What one bacterial coat protein domain asks of an antibody

The target is a spore coat protein U/FanG domain-containing protein from Sphingomonadales.

Target sequence: MAFGQTASGVLTVEVTVVSTCSVGSGTLAFGTVDPATGTTAASRVNLNVTCTQGTPFSVGLSDGANATGTQRRMKGASQSQYLAYNLFQDSAGTQRFGNSVTAQRLVGQTGLGATANSIAVYGSIVAGQSAPADVYSDTVPITVYY

Starting antibody, VH then VL, each chain numbered sequentially: VH: QVQLVQSGAEVKKPGESVKVSCKASGYIFEIYRMHWVRQAPGQGLEWMGWILAGLDRTQYNEKFKGRVTITADKSTSTAYMELSSLRSEDTAVYYCAREKNDEWYWGQGTTVTVSS VL: DIQMTQSPSSLSASVGDRVTITCKASQNINNYLAWYQQKPGKAPKLLISSASTLQSGVPSRFSGSGSGTDFTLTISSLQPEDFATYFCQQVYILPFTFGQGTKVEIK

Predicted complex (target, then binder):
């Protein structure tokens, strides 16, 4: 019985998985409203945030492109007129969804890997505003902190 | 630091088109309106239109109806203004300007000369 | 369109003088008025927004007042760097329009 000589060694194979997050865009549409009435218009949108499994994150919403102080406003397309609105973390409108201070961020979120976290954003138009007929819009950057 | 850097001077003949670029940096390009304004030699300023790249929306001064096209490329943070069917009275300095809360920040201007 | 009429079209002044420039809108524009300074070969520089809001980095000798149709830019004590052309602009309704300008020259 004849054996050849052998030599052996160890190959170490490694990978590092890093935490990453991404966020999709969304549109919160109030539809057609008459802001001069005493009725507050409300709407909602869900944003999709995808983060690596187990990654804790928070979400901030800017005050938008048209804010005065911390009051969010939409701007008319054909006239420089503004329509005040608010964004909230809750349907009752008690928790501002912002980013001007850390307390305004949505917290307590954990990444689900390939499954997105669906983040509700509640909007309302302040009642009793005088604004001419126009299309009013704002753009609100979203920041995910992880 | 907000910067708006425009393309270089152009010399054109009547009937041609010109496309001026405006590259933005130092802010979130797609959420603020970008305006185009021109100034003919010895004349006042004339608003041409705006684009809001994040919503793919434009508004134009009716005076330029059918001759001006304003576009943007979000991936390069660059706005464009194209003026077609050029006439000698289109000779002007063309400015881009970013609007934030009714405050305009202007590019350096692009001289377009239309001569036969 | 809203016509913006500036006066005077030019003025001569000395360093230290108080300079007043007016701008009249052809219809009510509330406070949606801006004032610009432009030096030869340069882009306009924003001085005042919303009729009276002084921009960051603009000297306090500049002030704006007025609402509705009548607006005023004031330079309380003219400095050598203030010799330029000044424009008003309405930002109330499209198309946005500018005054014809006021040239401030050294006496």

Everything here is computed: the structures are predicted, and each verdict comes from a model's score of the interface, with no laboratory assay behind it.

The first mutant changes VL Tyr32 to Lys, which likely favors complex formation, by prediction. In the starting design, this CDR-L1 tyrosine packs against the target's Ser80 and its side chain hydrogen-bonds to that residue's backbone. Lysine keeps the packing but loses the hydrogen bond, so the contacts alone don't explain the gain. The mutant becomes the baseline, and Lys32 is carried forward.

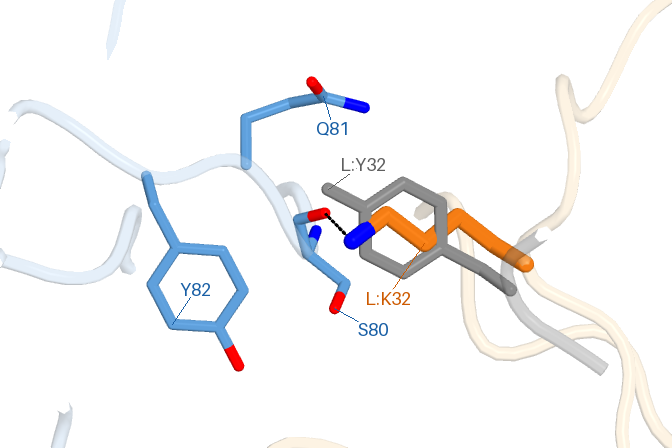
VL Tyr32 to Lys beside the target's Ser80, Gln81 and Tyr82, with the old side chain in gray, the new one in orange and the target in blue. Each close-up shows one of several predicted models, with close polar atoms joined by dashes; the discussion ignores those that don't recur across predictions.

The next mutant makes two changes in CDR-H3, VH Glu99 to Leu and VH Asn101 to Gly. Together they leave the antibody a far weaker binder, the model predicts. In the baseline, Glu99 forms a salt bridge with the target's Lys75, and the Asn101 side chain hydrogen-bonds to the backbone of Ala67. Leucine has no charge and glycine has no side chain, so neither can replace what was there, and the model no longer settles on a way for the two proteins to dock. The loss can't be divided between the two changes. The baseline stays.

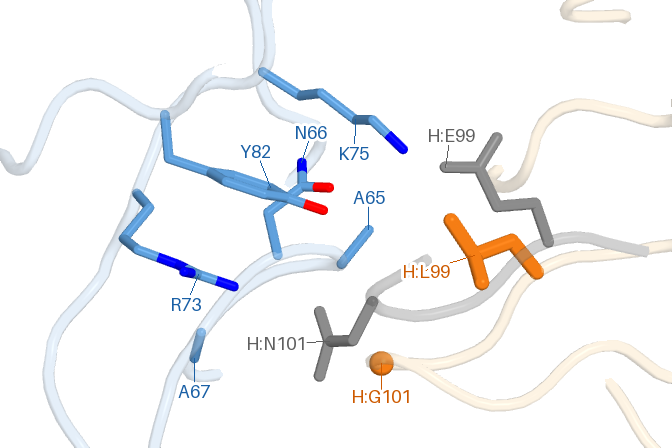
VH Glu99 to Leu and Asn101 to Gly, laid onto the earlier design's pose, near the target's Ala67, Arg73 and Lys75.

If VH Glu99 were changed to Gln and VL Tyr92 to Arg, binding of this antibody to the target would probably be badly compromised, according to the prediction. Glutamine is close to glutamate in size but neutral, so it can't form the salt bridge with the target's Lys75. VL Tyr92, in CDR-L3, pairs with Ser80 backbone to backbone, and arginine puts a long, charged side chain there. The docked arrangement is again lost with confidence, and either change could be responsible. The baseline is kept.

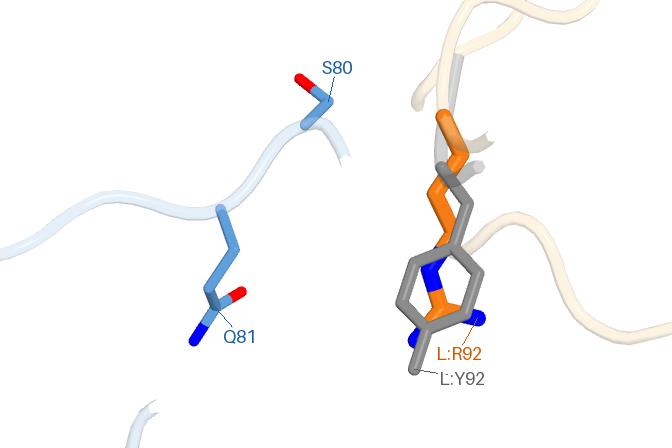
VL Tyr92 to Arg, with the target's Ser80 and Gln81.

Next comes a single change in CDR-L3, VL Leu94 to Glu. It likely disfavors complex formation, in the model's view. Leu94 does two things in the baseline: its backbone hydrogen-bonds with the backbone of the target's Ser78, and its side chain packs on the same residue. Glutamate keeps the first and loses the second. Because this change stands alone, the loss can be assigned to it, and a plausible reason is that a charged side chain is a poor substitute for a greasy one here. Leu94 stays in the baseline.

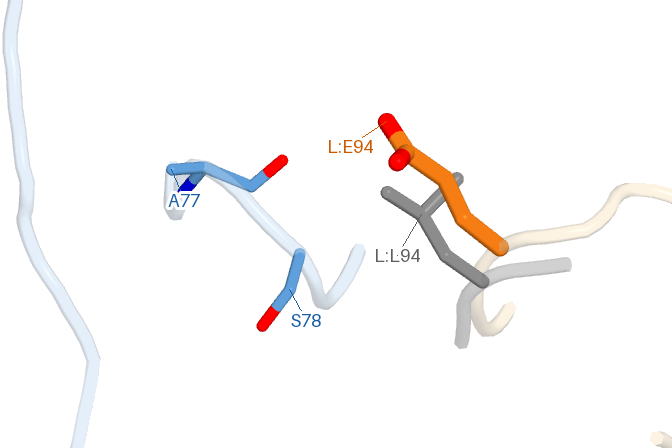
VL Leu94 to Glu, with the target's Ala77 and Ser78.

Another pair follows: VH Glu99 to Asp and VL Tyr92 to Val. These leave the antibody a much weaker binder, by prediction. Aspartate keeps glutamate's negative charge on a shorter side chain, while valine replaces a large aromatic ring with a small greasy group. No dependable docked position survives, so neither the salt bridge to the target's Lys75 nor the pairing with Ser80 can be relied on. If Glu99 is the cause, charge alone may not be enough and reach may matter too, but the paired change leaves that open. The baseline is unchanged.

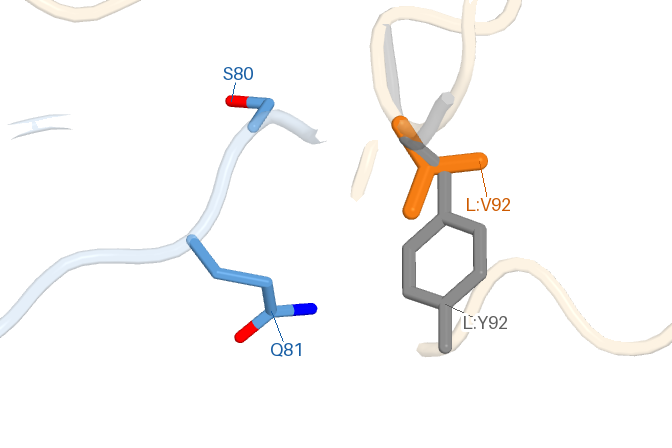
VL Tyr92 to Val, with the target's Ser80 and Gln81.

If VH Tyr32 were changed to Gly and VH Leu52 to Tyr, binding to the target would probably be compromised, the model suggests. Tyr32, in CDR-H1, packs on the target's Ala65, and glycine leaves only a slight contact there. Leu52, in CDR-H2, makes only light contact with Ser137 and Thr139, whereas the new tyrosine packs on Thr139 and hydrogen-bonds to it. Asn101 also gains a hydrogen bond to the target's Arg73. The mutant still ranks lower, so the added contacts don't make up for whatever is lost, perhaps the aromatic packing at Ala65. The baseline holds.

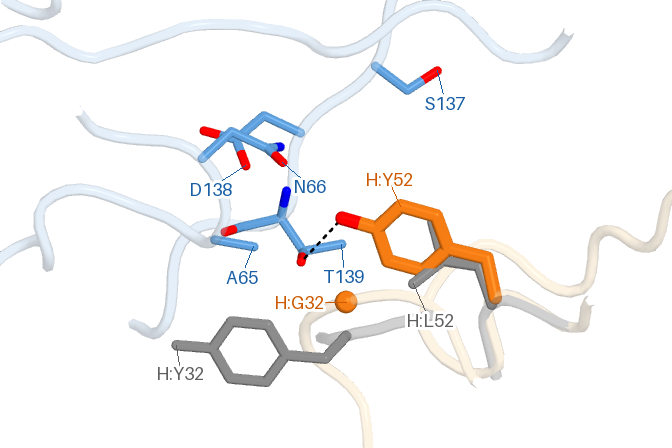
VH Tyr32 to Gly and Leu52 to Tyr, near the target's Ala65, Ser137 and Thr139.

The same CDR-H2 position is then changed alone, VH Leu52 to Asn. This likely leaves complex formation about unaffected, by prediction. Leucine grazes the target's Ser137 and Thr139, and asparagine grazes only Thr139. Swapping a greasy side chain for a polar one probably matters little where there is so little contact to begin with. With no gain to carry forward, the baseline keeps Leu52.

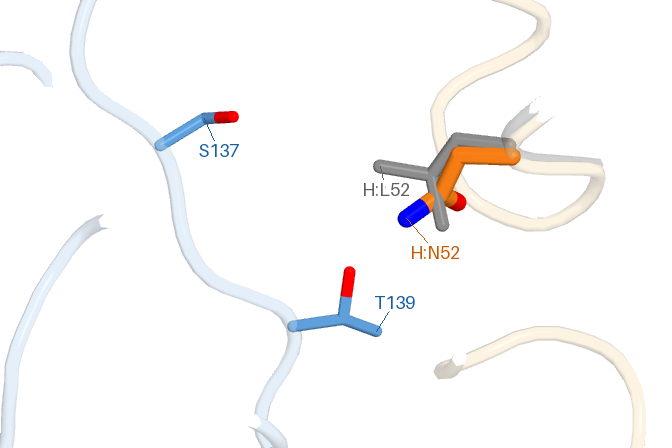
VH Leu52 to Asn, with the target's Ser137 and Thr139.

Two changes come next, VH Asp102 to Glu and VL Phe96 to Tyr. They leave the antibody an equally good binder, or nearly so, in the prediction. In the baseline, Asp102 forms a salt bridge with the target's Lys75 and hydrogen-bonds to Ser80 and Tyr82. Glutamate has the same charge but is longer, and it keeps only a light touch on Tyr82. Meanwhile Tyr96 picks up a hydrogen bond to Ser80 that phenylalanine, lacking a hydroxyl, can't make. That gain may offset the loss, though the pair can't prove it. The baseline remains.

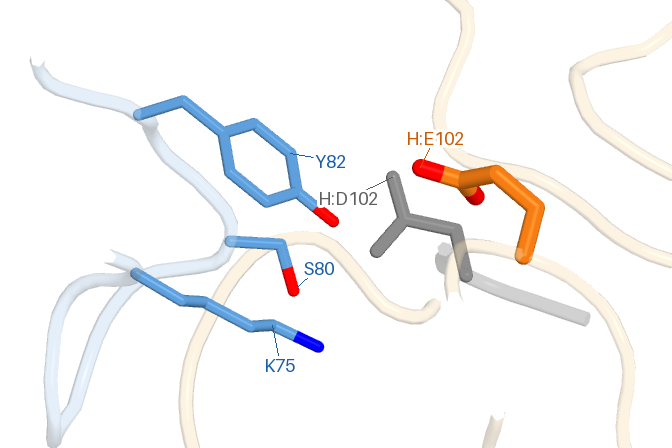
VH Asp102 to Glu, with the target's Lys75, Ser80 and Tyr82.

If VH Asp102 were changed to Gly and VL Lys32 back to Tyr, binding to the target would probably be severely compromised, the model predicts. Glycine removes the side chain that forms the salt bridge with the target's Lys75, and Lys32 gives up its place against Ser80. The model finds no reliable docked position. The starting design already has Tyr32 and docks without trouble, so the loss of Asp102 is the likelier culprit. The baseline stays as it is.

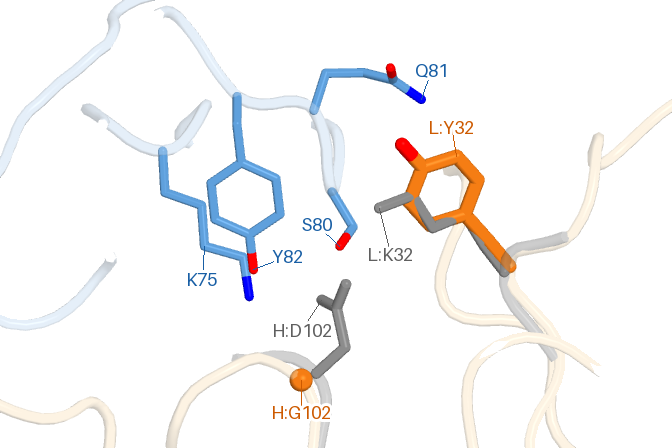
VH Asp102 to Gly and VL Lys32 to Tyr, laid onto the earlier design's pose, near the target's Lys75, Ser80 and Tyr82.

A single change in CDR-H1 follows, VH Arg33 to Asp. It likely disfavors complex formation strongly, by prediction. Arg33 looks like an odd fit, since its positive charge sits close to the target's Lys75. Yet it also packs along that lysine, and its side chain hydrogen-bonds to the backbone of Gly76. Aspartate carries the charge that should suit Lys75, but the predicted docking falls apart. One likely reason is that its short side chain can't replace arginine's reach. Arg33 is retained.

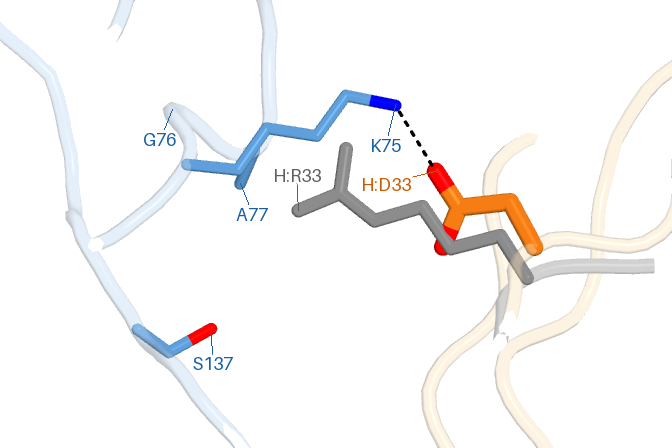
VH Arg33 to Asp, near the target's Lys75, Gly76, Ala77 and Ser137.

The next mutant combines VH Ile31 to Asn with VH Asp102 to Ile. The pair leaves the antibody a far weaker binder, the model predicts. Ile31 packs on the target's Ala65, Thr139 and Pro141, a mostly greasy patch where asparagine is a polar intruder. At 102, isoleucine can't form a salt bridge with Lys75. The docked position is lost, and both changes offer a reason, so neither can be singled out. The baseline is unchanged.

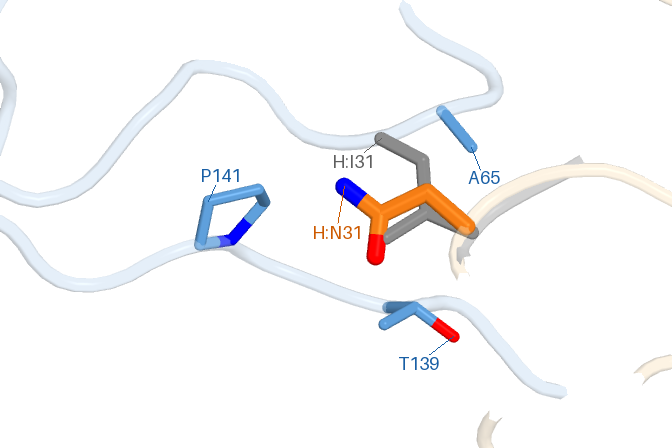
VH Ile31 to Asn, laid onto the earlier design's pose, near the target's Ala65, Thr139 and Pro141.

If VH Leu55 were changed to Pro and VL Tyr92 to Asn, binding to the target would probably be more or less untouched, by prediction. Leu55, in CDR-H2, only grazes the target, and so does proline. Asn92 keeps the backbone pairing with Ser80, which doesn't depend on the side chain. VH Ile28 loses its packing on Pro141, with no visible cost to the ranking. The baseline stays.

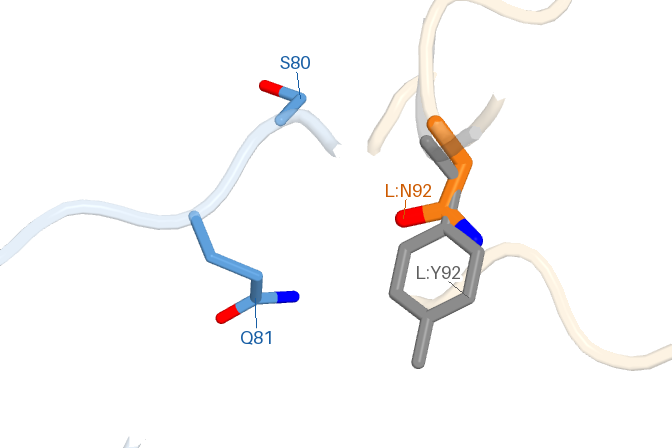
VL Tyr92 to Asn, with the target's Ser80 and Gln81.

Leu55 to Pro returns, now alongside VH Trp50 to Glu. This pair likely disfavors complex formation, in the model's estimate. Trp50, in CDR-H2, packs on the target's Ala77, while Glu50 makes no lasting contact. Gln59 and Asn101 gain hydrogen bonds, to the backbone of Ala77 and to Arg73, but Arg33 loses its bond to the backbone of Gly76. Since Leu55 to Pro came at no clear cost in the previous mutant, the suspicion falls on replacing a large aromatic with a charged side chain. Trp50 stays in the baseline.

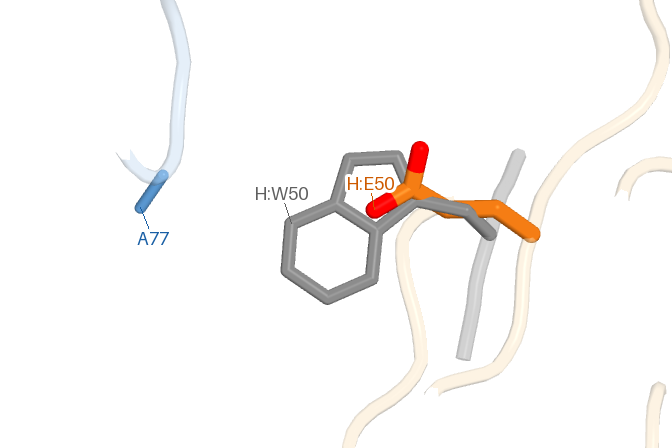
VH Trp50 to Glu, beside the target's Ala77.

Two CDR-H1 changes come together next, VH Ile31 to Val and VH Arg33 to Tyr. They leave the antibody a weaker binder, by prediction. Valine, slightly smaller, still packs on the target's Ala65 and Thr139 but no longer on Pro141. Tyrosine still packs on Lys75 and removes the clash of like charges, but the hydrogen bond to the backbone of Gly76 is gone. Losing that bond may be the larger cost, though the pair doesn't settle it. The baseline keeps both residues.

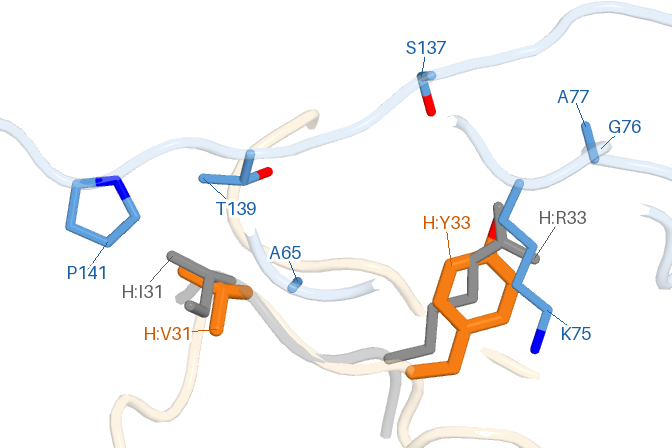
VH Ile31 to Val and Arg33 to Tyr, near the target's Lys75, Gly76, Thr139 and Pro141.

If VH Trp50 were changed to Tyr and VL Tyr92 to His, binding to the target would probably be improved, the model suggests. Tyr50 trades tryptophan's packing on the target's Ala77 for a side-chain hydrogen bond to that residue's backbone, and VH Arg57 now packs on Ala77. His92 keeps the backbone pairing with Ser80. The new polar contact is a reasonable explanation, but the two changes aren't separated. Both are carried forward in a new baseline.

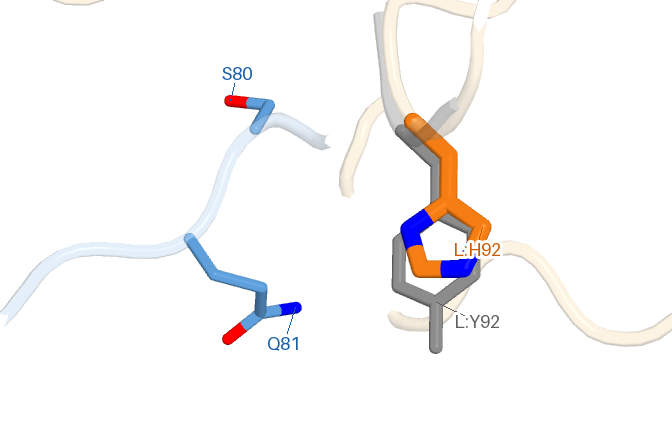
VL Tyr92 to His, with the target's Ser80 and Gln81.

The last mutant changes VH Gly54 to Ala and VL Leu94 to Val. It likely favors complex formation, by prediction. Gly54, in CDR-H2, has no lasting contact, and alanine just reaches the target's Thr139. Val94 keeps both the packing on Ser78 and the backbone pairing with it, as a smaller greasy side chain can. VL Lys32 loses a hydrogen bond to the backbone of Ser80. These modest shifts don't clearly explain the gain, and credit can't be split between the two changes.

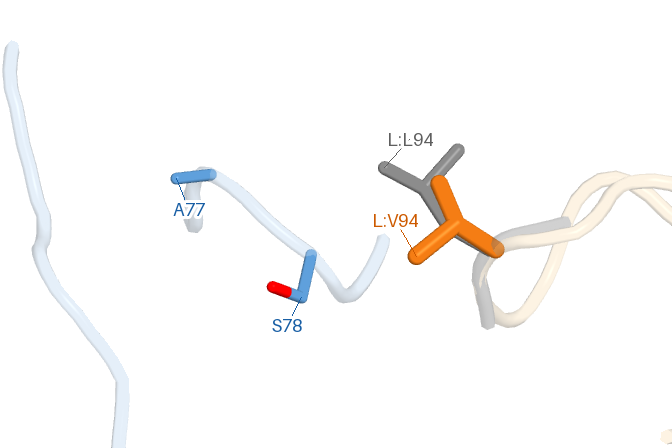
VL Leu94 to Val, with the target's Ala77 and Ser78.

This mutant is the best of the series, and it is predicted to be far better than the starting design. It carries five changes: VH Trp50 to Tyr and Gly54 to Ala, and VL Tyr32 to Lys, Tyr92 to His and Leu94 to Val. The model is only moderately confident in its interface.

Final antibody, VH then VL: VH: QVQLVQSGAEVKKPGESVKVSCKASGYIFEIYRMHWVRQAPGQGLEWMGYILAALDRTQYNEKFKGRVTITADKSTSTAYMELSSLRSEDTAVYYCAREKNDEWYWGQGTTVTVSS VL: DIQMTQSPSSLSASVGDRVTITCKASQNINNKLAWYQQKPGKAPKLLISSASTLQSGVPSRFSGSGSGTDFTLTISSLQPEDFATYFCQQVHIVPFTFGQGTKVEIK

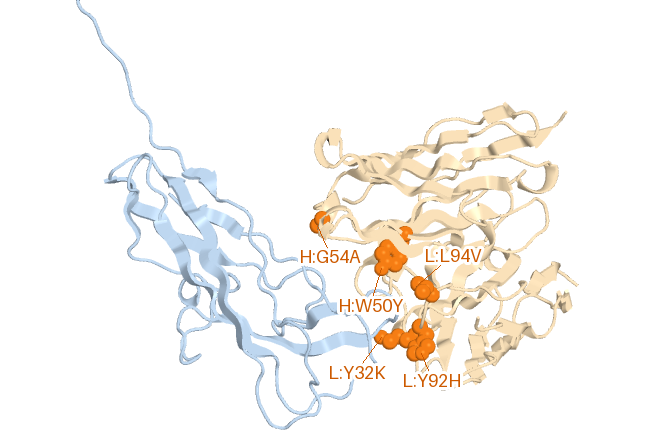
The whole final complex, with the target in pale blue, the antibody in pale orange and the side chains that differ from the start as orange spheres.

What does this target want from a binder? Above all, the predictions favor an answer to the positive charge of its Lys75. VH Glu99 and Asp102 supply it, and every mutant that alters Glu99 fares far worse, though always with a second change alongside. At 102, glutamate is tolerated in one pairing, while the mutants with glycine or isoleucine collapse. Negative charge isn't welcome everywhere nearby, however: VH 33 favors a long arginine that packs on Lys75 and reaches the backbone of Gly76, and aspartate there is strongly disfavored.

Around Ala65, Thr139 and Pro141, the predictions lean toward a greasy residue at VH 31 and an aromatic one at VH 32, although neither was tested alone. VH 50 appears to suit tyrosine, which can hydrogen-bond at Ala77, and glutamate is best avoided. VL 94 wants a greasy side chain against Ser78, where glutamate alone does harm. VL 92 pairs through its backbone, so asparagine and histidine are both tolerated, while arginine and valine appear only in failing pairs. VL 32 favors lysine over tyrosine, for reasons the contacts don't show. The edge of CDR-H2, at VH 52 and 55, touches the target lightly and matters little, so effort is better spent on protecting the charged center.